# Fitting a nanobody to a Williamsia stress protein

A serine at the end of an alanine-rich helix marks this site on the target, an Asp23/Gls24 family envelope stress response protein from Williamsia.

Target sequence: MSSDAEVADAVVAATTSVPGVTGLNSGRFGEVATYTAGRRIVGVRLQEFSGEVHIEVDLSRNVMDTADAVRAAAEKASGRTITVIVEDVTVADPPPGEIADHDAVVGTQDPPGLAAADGDR

Starting nanobody: QVQLVESGGGLVRTGGSLRLSCAASGSNFKFSVFKWYRQAPGLQREWIATINFLGVKYYASSVEGRFTGSRENEETVYLYLNNLEPEDTAVYYCEVDDVRGGRRYWGQGTQVTVSS

This is the structural model for those sequences.
């Protein structure tokens, strides 16, 4: 039986693989997360037979189609009944290699250079 | 440190086939997500395929039915390019999203050139 930490990691990976997902979201007050020894897994809240996944999605795709695909992917990854909540939408950034902040940006920003996340650069 | 290397590109005639490879190293890739992109001269980089850690695959409509992704293991994925046309000419890039590490990595790309 997989731990909730492994299940949450699996759910994050499945969710972020779905075209149209731009990120996970911890809710209005940061309340949606799975806590493990020393880690906070954003946007996933699990119960024994169910769970929630809170996402940000790309406006250039149908939001309901993206949410449905996430539900299917997360259910496959977890073996649990998953509710998907769309917390925010974003304007699609250029494909990876041109990374931009995923805060709800109203205006235009120059893409950042290609980089590893955090600390390496 | 993570390294990600694409290979398998080359020159092929219209209607031909190629197999691209993407090999990642330097991390635990148990929950990784691999994506393929391509960029032709003067155009924006285009997402074309995703292969997740369970082997589930997603394709852009522009390549669906002609391109097939597969996942050899946690560190290696392939993209089979079939029935190639001149408009498929591009540099093909692989991205790995190390979900547990919260980082994404890119390779240097591999050139695919399709001649008439």
């Amino acid at each position: 039986m997989s731990s909730d930490a492994e299940v949450a990691d699996a759910v994050v990976a499945a969710t972020t693989s779905v075209p149209g997902v731009t990120g996970l979201n911890s809710g209005r007050f940061g309340e949606v997360a799975t806590y493990t020894a020393g880690r906070r897994i954003v946007g996933v809240r699990l119960q024994e037979f169910s769970g929630e996944v809170h996402i940000e999605v790309d406006l250039s795709r149908n939001v309901m189609d993206t949410a449905d695909a996430v539900r299917a992917a997360a259910e496959k990854a977890s073996g649990r009944t998953i509710t998907v909540i769309v917390e925010d939408v974003t304007v699609a950034d250029p494909p990876p290699g041109e990374i931009a902040d995923h805060d709800a940006v109203v205006g235009t920003q120059d893409p950042p250079g290609l980089a590893a996340a955090d600390g390496d650069r | 440190q993570v390294q990600l290397v694409e290979s398998g590109g080359g020159l092929v005639r219209t209607g031909g086939s190629l197999r691209l490879s993407c090999a990642a190293s330097g991390s635990n890739f148990k929950f990784s997500v691999f994506k393929w992109y391509r960029q032709a001269p003067g155009l924006q980089r285009e997402w074309i395929a995703t292969i997740n850690f369970l082997g589930v695959k997603y394709y852009a409509s522009s390549v669906e039915g002609r391109f097939t992704g597969s996942r050899e293991n946690e560190e290696t994925v392939y993209l089979y390019l079939n029935n190639l046309e001149p408009e498929d000419t591009a540099v093909y890039y692989c991205e790995v999203d190390d979900v547990r590490g919260g980082r994404r990595y890119w390779g240097q790309g591999t050139q695919v050139t399709v001649s008439s």

Structures and outcomes alike are computed: a structure prediction judges each candidate, and nothing is measured in an assay. Numbering is sequential along each chain, with no antibody scheme.

Each candidate is compared with the baseline, the best design so far, and its swaps carry forward only if it does better. Swapped residues always belong to the binder, and the residues they touch belong to the target.

## Phenylalanine 53 to proline, valine 56 to isoleucine

Q: In CDR2, Phe53 covers target Ala10, Ala13 and Ala14, while Val56 meets Lys76. Would you expect these swaps to loosen the hold?

A: Yes, the predicted hold loosens. Ile56 still meets Lys76, but Pro53 reaches only Ala13, and binder Asn52 loses its hydrogen bond to target Ser17. Reduced coverage of the helix may be the cost.

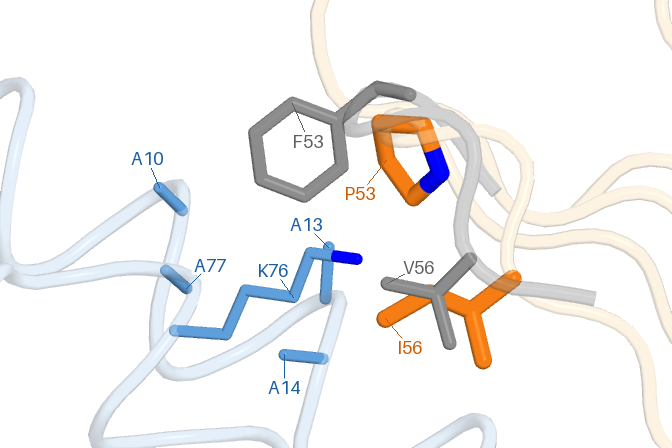
Phenylalanine 53 to proline and valine 56 to isoleucine near target Ala10, Ala13, Ala14 and Lys76, with old side chains gray, new ones orange and target residues blue. Here and below, any dashes link polar atoms that lie close in one sampled model; some don't hold up in repeat predictions, and the text doesn't count them.

## Phenylalanine 31 to leucine, tyrosine 58 to valine, arginine 103 to asparagine

Q: Phe31 in CDR1 rests against target Asp9 and Ala10, Tyr58 in CDR2 spans Ser17, Val18 and Pro19, and Arg103 has no regular partner. Is this candidate predicted to improve on the baseline?

A: No, it is a large step backward, with no reliable placement on the target. The smaller side chains may fail to cover what the rings do.

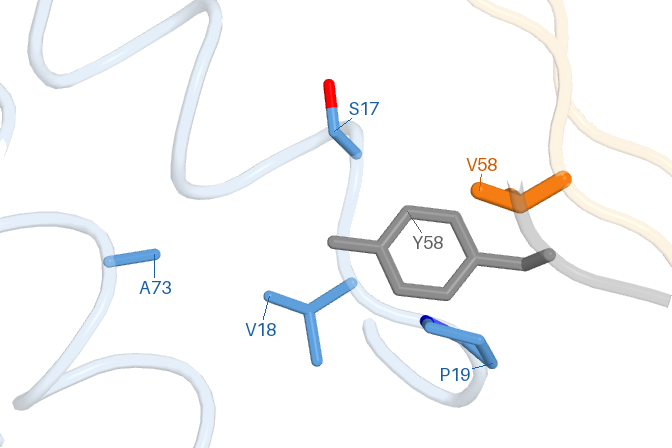
Tyrosine 58 to valine beside target Ser17, Val18 and Pro19.

## Arginine 103 to phenylalanine, arginine 104 to valine

Q: In CDR3, Arg103 makes no lasting contact, and Arg104 only grazes target Ile99, His102 and Ala115. What do these swaps do to binding?

A: They greatly impair predicted binding. The binder shifts, and neither new residue finds a steady partner. The contacts do not explain so large a loss.

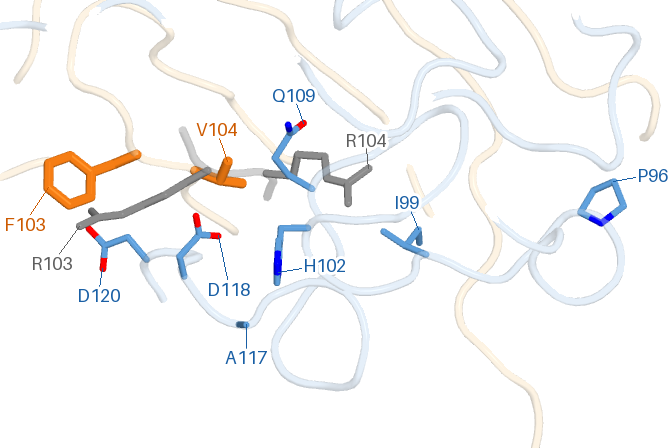
Arginine 103 to phenylalanine and arginine 104 to valine, with target Pro96, Ile99 and His102.

## Aspartate 97 to isoleucine, glycine 102 to glutamine

Q: In CDR3, Asp97 brushes target Thr16, and Gly102 has no consistent contact. Does this candidate bind less or more avidly than the baseline?

A: More avidly, by prediction, so it becomes the baseline. Ile97 meets target Ile99, and Gln102 hydrogen-bonds to the backbone of target Arg40. As the pose shifts, binder Lys35 bonds to the backbone of target Thr16, though CDR2 gives up contact with Ala14 and Lys76. The added hydrophobic contact and hydrogen bonds plausibly help, but neither swap can be credited alone.

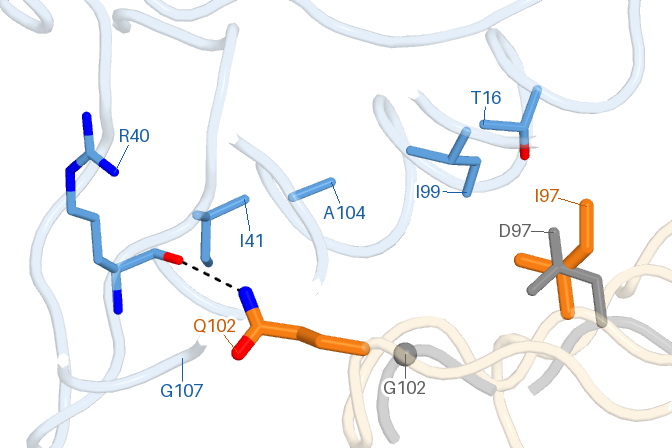
Aspartate 97 to isoleucine and glycine 102 to glutamine, with target Thr16, Arg40 and Ile99.

## Lysine 35 to serine, phenylalanine 53 to methionine, isoleucine 97 to histidine

Q: Lys35 bonds to the target backbone at Thr16, Phe53 covers Ala10 and Ala13, and Ile97 touches Ile99. Can I order this candidate without worrying about losing binding?

A: No, predicted binding drops sharply, and no dependable pose emerges. Serine is probably too short to replace lysine's bond, though the other swaps may contribute.

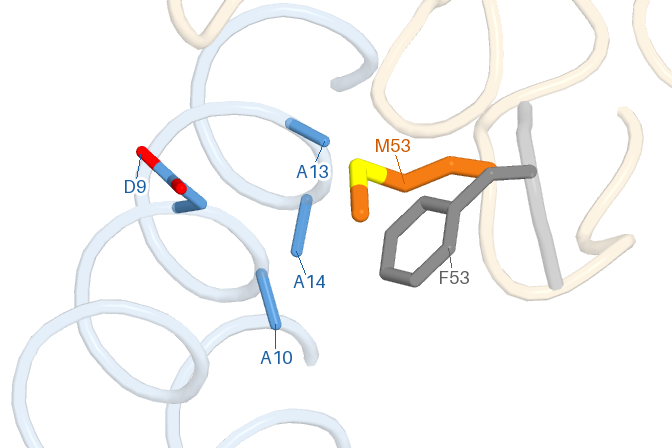
Phenylalanine 53 to methionine, overlaid on the baseline pose near target Ala10 and Ala13.

## Lysine 30 to arginine, threonine 50 to histidine, valine 99 to phenylalanine

Q: Lys30 forms a salt bridge with target Glu6, Thr50 touches Ser17, and Val99 in CDR3 nestles against Asp9, Val12 and Ala13. Would you expect a looser hold?

A: Yes, the predicted hold is far looser, and the binder's placement is uncertain. Every replacement is larger, so crowding against the helix is a plausible cause.

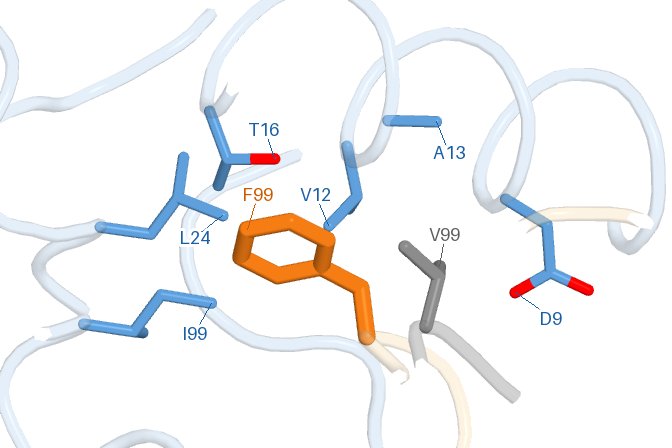
Valine 99 to phenylalanine, overlaid on the baseline pose near target Asp9, Val12 and Ala13.

## Valine 99 to tryptophan, arginine 104 to glutamine

Q: Val99 sits against target Asp9, Val12 and Ala13, while Arg104 skims Pro96 and Ile99. Is an improvement predicted?

A: No, a large step backward. Trp99 keeps only Asp9, and binder Lys35 loses its bond to target Thr16. The bulky ring may push the binder out of position, at a cost that renewed CDR2 contacts cannot repay.

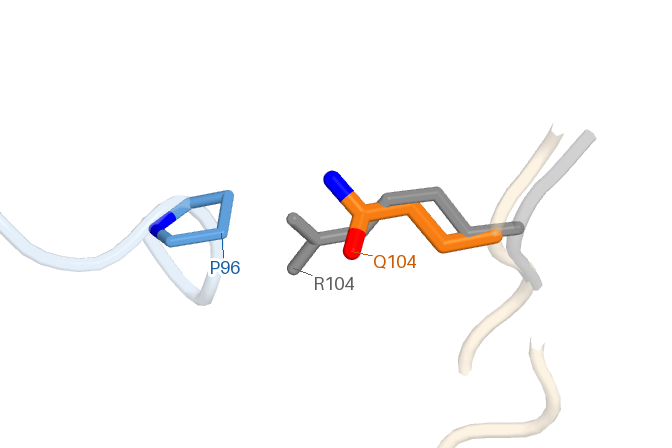
Arginine 104 to glutamine near target Pro96, with the old binder laid onto the new pose.

## Phenylalanine 31 to tyrosine, valine 99 to glycine, arginine 100 to tryptophan

Q: Phe31 now touches target Glu6, Asp9 and Ala10, Val99 fits against the helix, and Arg100 pairs with Asp9 despite lying near the target's positive Arg39. What happens to binding?

A: Predicted binding is greatly impaired. Tyr31 keeps Asp9 and Ala10, but Gly99 and Trp100 hardly reach the target, and binder Gln102 loses its backbone bond. Losing both valine's packing and arginine's salt bridge probably outweighs any relief from charge repulsion.

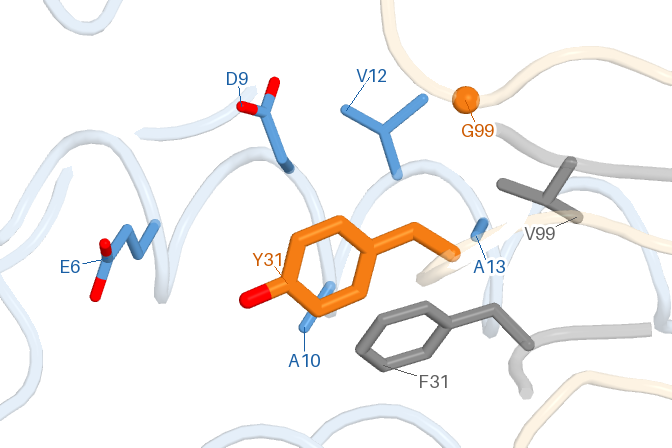
Phenylalanine 31 to tyrosine and valine 99 to glycine, with target Asp9, Ala10 and Val12.

## Phenylalanine 31 to tyrosine, phenylalanine 53 to proline, leucine 54 to phenylalanine

Q: Phe31 meets target Glu6, Asp9 and Ala10, Phe53 covers Ala10 and Ala13, and Leu54 touches Ala77. Is binding less or more avid after these swaps?

A: More avid, in the prediction, making this the new baseline. Tyr31 keeps Asp9 and Ala10, Pro53 touches Ala13, and Phe54 covers Ala10, Ala13 and Ala14. Alanine's small methyl groups leave a shallow, nonpolar surface that suits a flat ring. Phe54 seems to inherit the job of Phe53, which could explain why proline fares better here than alongside Leu54.

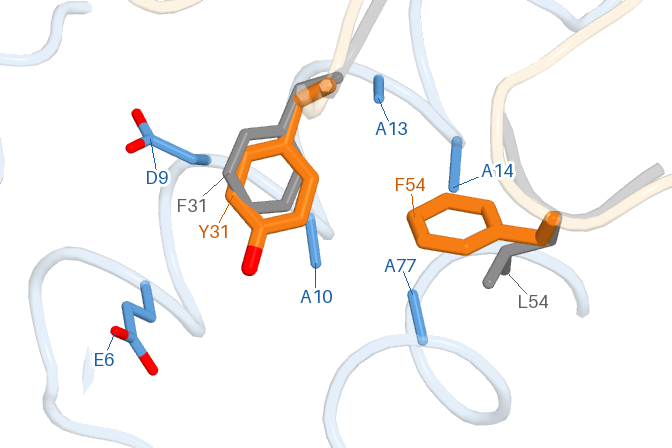
Phenylalanine 31 to tyrosine and leucine 54 to phenylalanine, with target Asp9, Ala10, Ala13, Ala14 and Ala77.

## Tyrosine 31 to phenylalanine, valine 56 to threonine

Q: Tyr31 lies against target Asp9 and Ala10, while Val56 now lacks a steady partner. Can I order this candidate without losing binding?

A: Yes, predicted binding holds about steady, and the baseline stays. Phe31 adds contact with target Glu6, which also forms a salt bridge with binder Lys30, while Thr56 remains unengaged. Either ring appears acceptable at position 31.

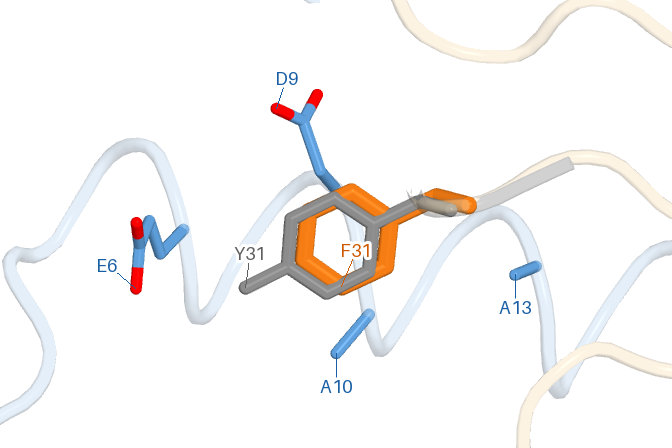
Tyrosine 31 to phenylalanine beside target Glu6, Asp9 and Ala10.

## Tyrosine 31 to phenylalanine, aspartate 98 to valine

Q: Tyr31 touches target Asp9 and Ala10, and Asp98 in CDR3 makes no lasting contact. Would you expect the hold to loosen?

A: Yes, it is predicted to loosen, although the shifted binder gains contacts, including those with target Glu6. Since Phe31 is tolerated in the previous candidate, suspicion falls on Val98. It has no steady target partner either, so aspartate may instead help shape the loop.

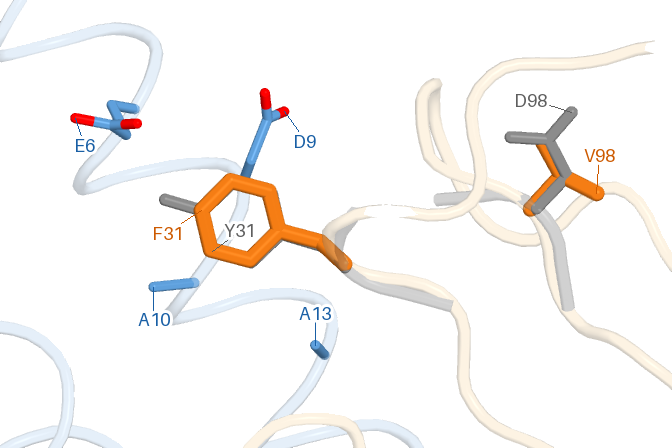
Tyrosine 31 to phenylalanine and aspartate 98 to valine, with target Glu6 and Asp9 and the old binder laid onto the new pose.

## Valine 33 to asparagine, phenylalanine 54 to valine, arginine 104 to aspartate

Q: Val33 in CDR1 meets target Ala13 and Ser17, Phe54 covers the helix alanines, and Arg104 grazes Thr22. Is this candidate predicted to be an improvement?

A: No, it is far worse, with no trustworthy pose. A polar amide and a smaller hydrophobe probably suit the alanine face poorly, and the charge reversal may also matter.

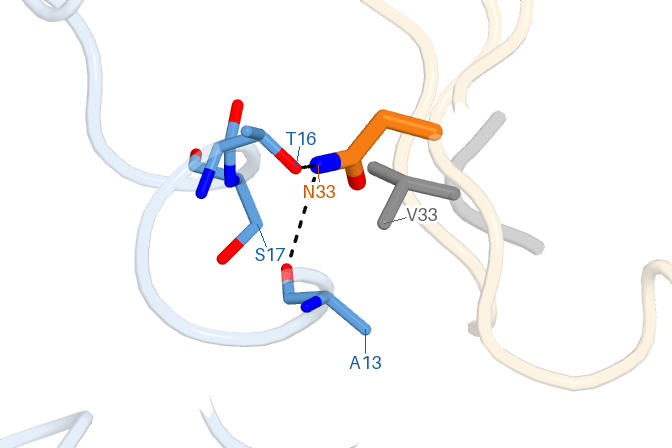
Valine 33 to asparagine beside target Ala13, Thr16 and Ser17.

## Tyrosine 31 to lysine, valine 99 to glycine

Q: Tyr31 rests on target Asp9 and Ala10, and Val99 on Asp9, Val12 and Ala13. What do these swaps do to binding?

A: They severely impair modelled binding. In a different pose, Lys31 forms a salt bridge with Asp9, while Gly99 only brushes Val12. The new charge pair apparently cannot replace the lost packing.

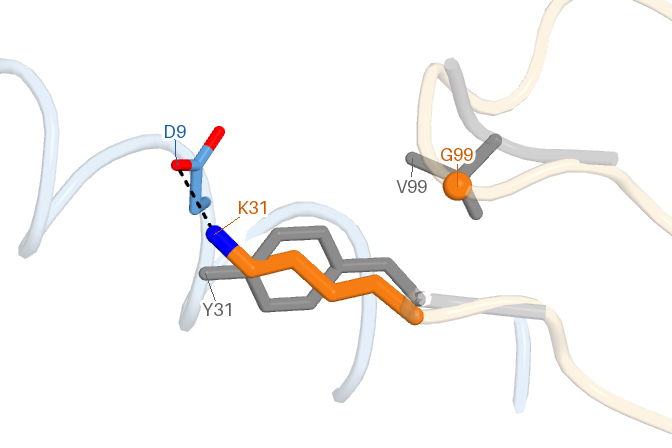
Tyrosine 31 to lysine and valine 99 to glycine near target Asp9, with the old binder laid onto the new pose.

## Asparagine 52 to tyrosine, phenylalanine 54 to tryptophan

Q: In CDR2, Asn52 hydrogen-bonds to target Ser17, and Phe54 lies across Ala10, Ala13 and Ala14. Does this candidate bind less or more avidly?

A: Far less avidly, by prediction, and its position is unresolved. The larger side chains may crowd the helix and disrupt the serine bond.

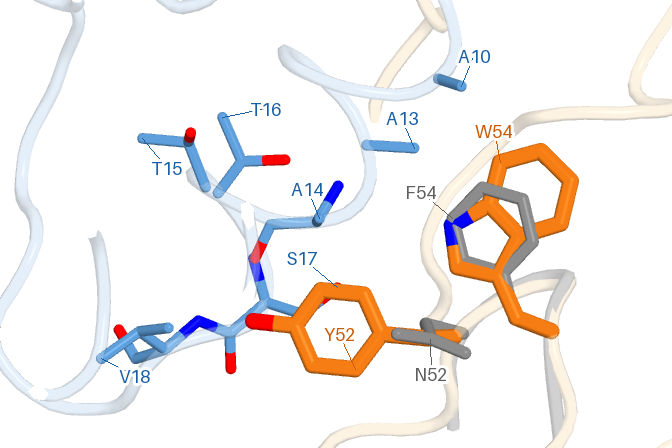
Asparagine 52 to tyrosine and phenylalanine 54 to tryptophan, overlaid on the baseline pose near target Ala13, Ala14 and Ser17.

## Asparagine 52 to tyrosine, proline 53 to aspartate, phenylalanine 54 to valine

Q: Asn52 bonds to target Ser17, Pro53 touches Ala13, and Phe54 covers the alanine face. Can I order these swaps without risking binding?

A: No, binding is expected to fall steeply, and no clear pose emerges. Possible causes include a lost hydrogen bond, a charge against a nonpolar surface and reduced coverage.

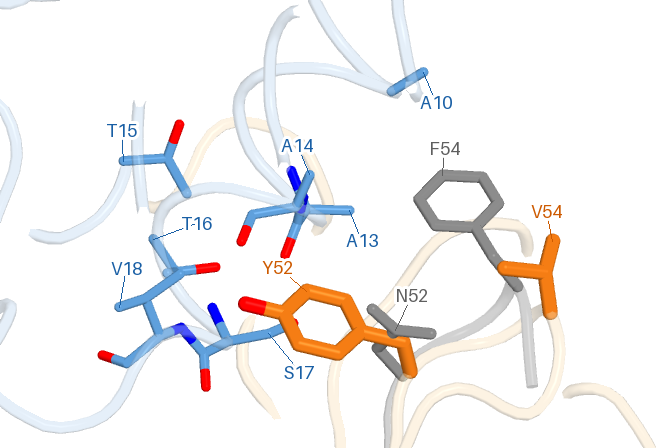
Asparagine 52 to tyrosine and phenylalanine 54 to valine, overlaid on the baseline pose near target Ala10, Ala13 and Ser17.

## Lysine 35 to serine, glutamine 102 to methionine

Q: Lys35 and Gln102 hydrogen-bond to the target backbone at Thr16 and Arg40, respectively. Would you expect these swaps to loosen the hold?

A: Yes, the computed hold loosens greatly, leaving no reliable placement. Serine lacks lysine's reach and methionine lacks glutamine's amide, so both bonds are probably lost.

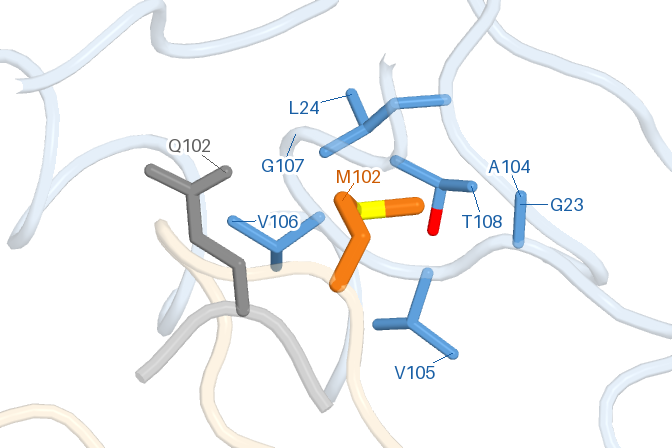
Glutamine 102 to methionine, overlaid on the baseline pose near target Gly23, Leu24 and Val106.

## Asparagine 52 to aspartate, phenylalanine 54 to tyrosine, tyrosine 58 to lysine

Q: Asn52 bonds to target Ser17, Phe54 covers the alanines, and Tyr58 lies along Ser17, Val18 and Pro19. Is this candidate predicted to beat the baseline?

A: No, it falls far behind, without a convincing pose. Burying new charges or a hydroxyl means stripping away water, a cost this uncharged patch may not repay.

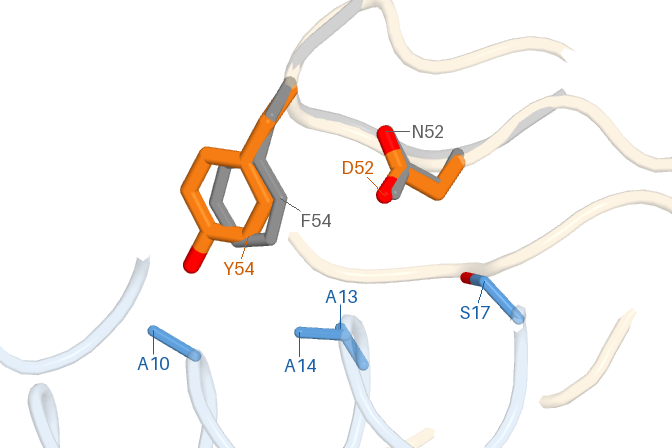
Asparagine 52 to aspartate and phenylalanine 54 to tyrosine, overlaid on the baseline pose near target Ala14 and Ser17.

## Asparagine 52 to serine, valine 99 to methionine

Q: Asn52 bonds to target Ser17, and Val99 fits against Asp9, Val12 and Ala13. How do these swaps affect binding?

A: They strongly impair predicted binding, and the pose is uncertain. Serine may be too short for the bond and methionine too long for valine's niche, but their effects cannot be separated.

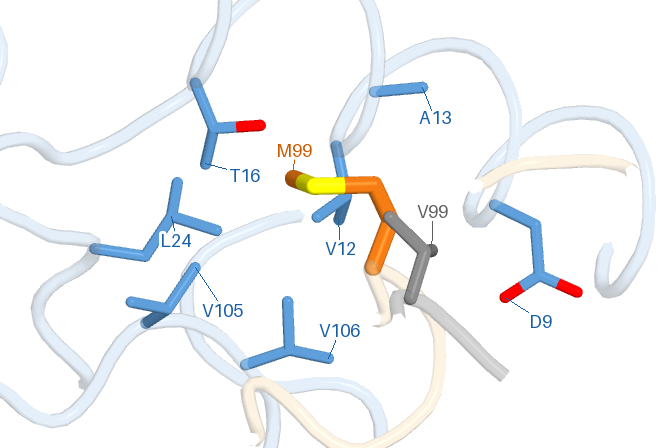
Valine 99 to methionine, overlaid on the baseline pose near target Asp9, Val12 and Ala13.

## What this target wants from a binder

The best design, predicted to bind far better than the start, combines phenylalanine 31 to tyrosine, phenylalanine 53 to proline, leucine 54 to phenylalanine, aspartate 97 to isoleucine and glycine 102 to glutamine.

Final sequence: QVQLVESGGGLVRTGGSLRLSCAASGSNFKYSVFKWYRQAPGLQREWIATINPFGVKYYASSVEGRFTGSRENEETVYLYLNNLEPEDTAVYYCEVIDVRGQRRYWGQGTQVTVSS

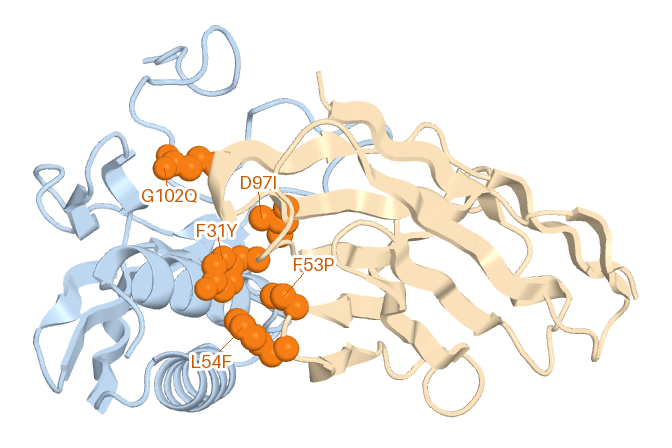
The whole final complex, with the target pale blue, the binder pale orange and side chains that differ from the start as orange spheres.

The predictions favor close, mostly nonpolar coverage of the target's helix. On the binder, that means phenylalanine at 54 beside Pro53, tyrosine or phenylalanine at 31, and compact valines at 33 and 99. Binder Tyr58 and Trp47 extend the coverage to target Pro19. Binder Ile97 arrives in an improved candidate but has no steady contact in the final complex.

Around this core, they favor polar side chains with suitable reach: binder Asn52 to target Ser17, binder Lys35 and Gln102 to the target backbone at Thr16 and Arg40, and binder Arg100 to target Asp9.

They disfavor candidates that resize binder Val99, replace those polar partners, or leave the alanine face without a phenylalanine. Binder Asp98, Arg103 and Arg104 also deserve caution despite their scant contact. Because every candidate combines swaps, each single-position preference remains an inference.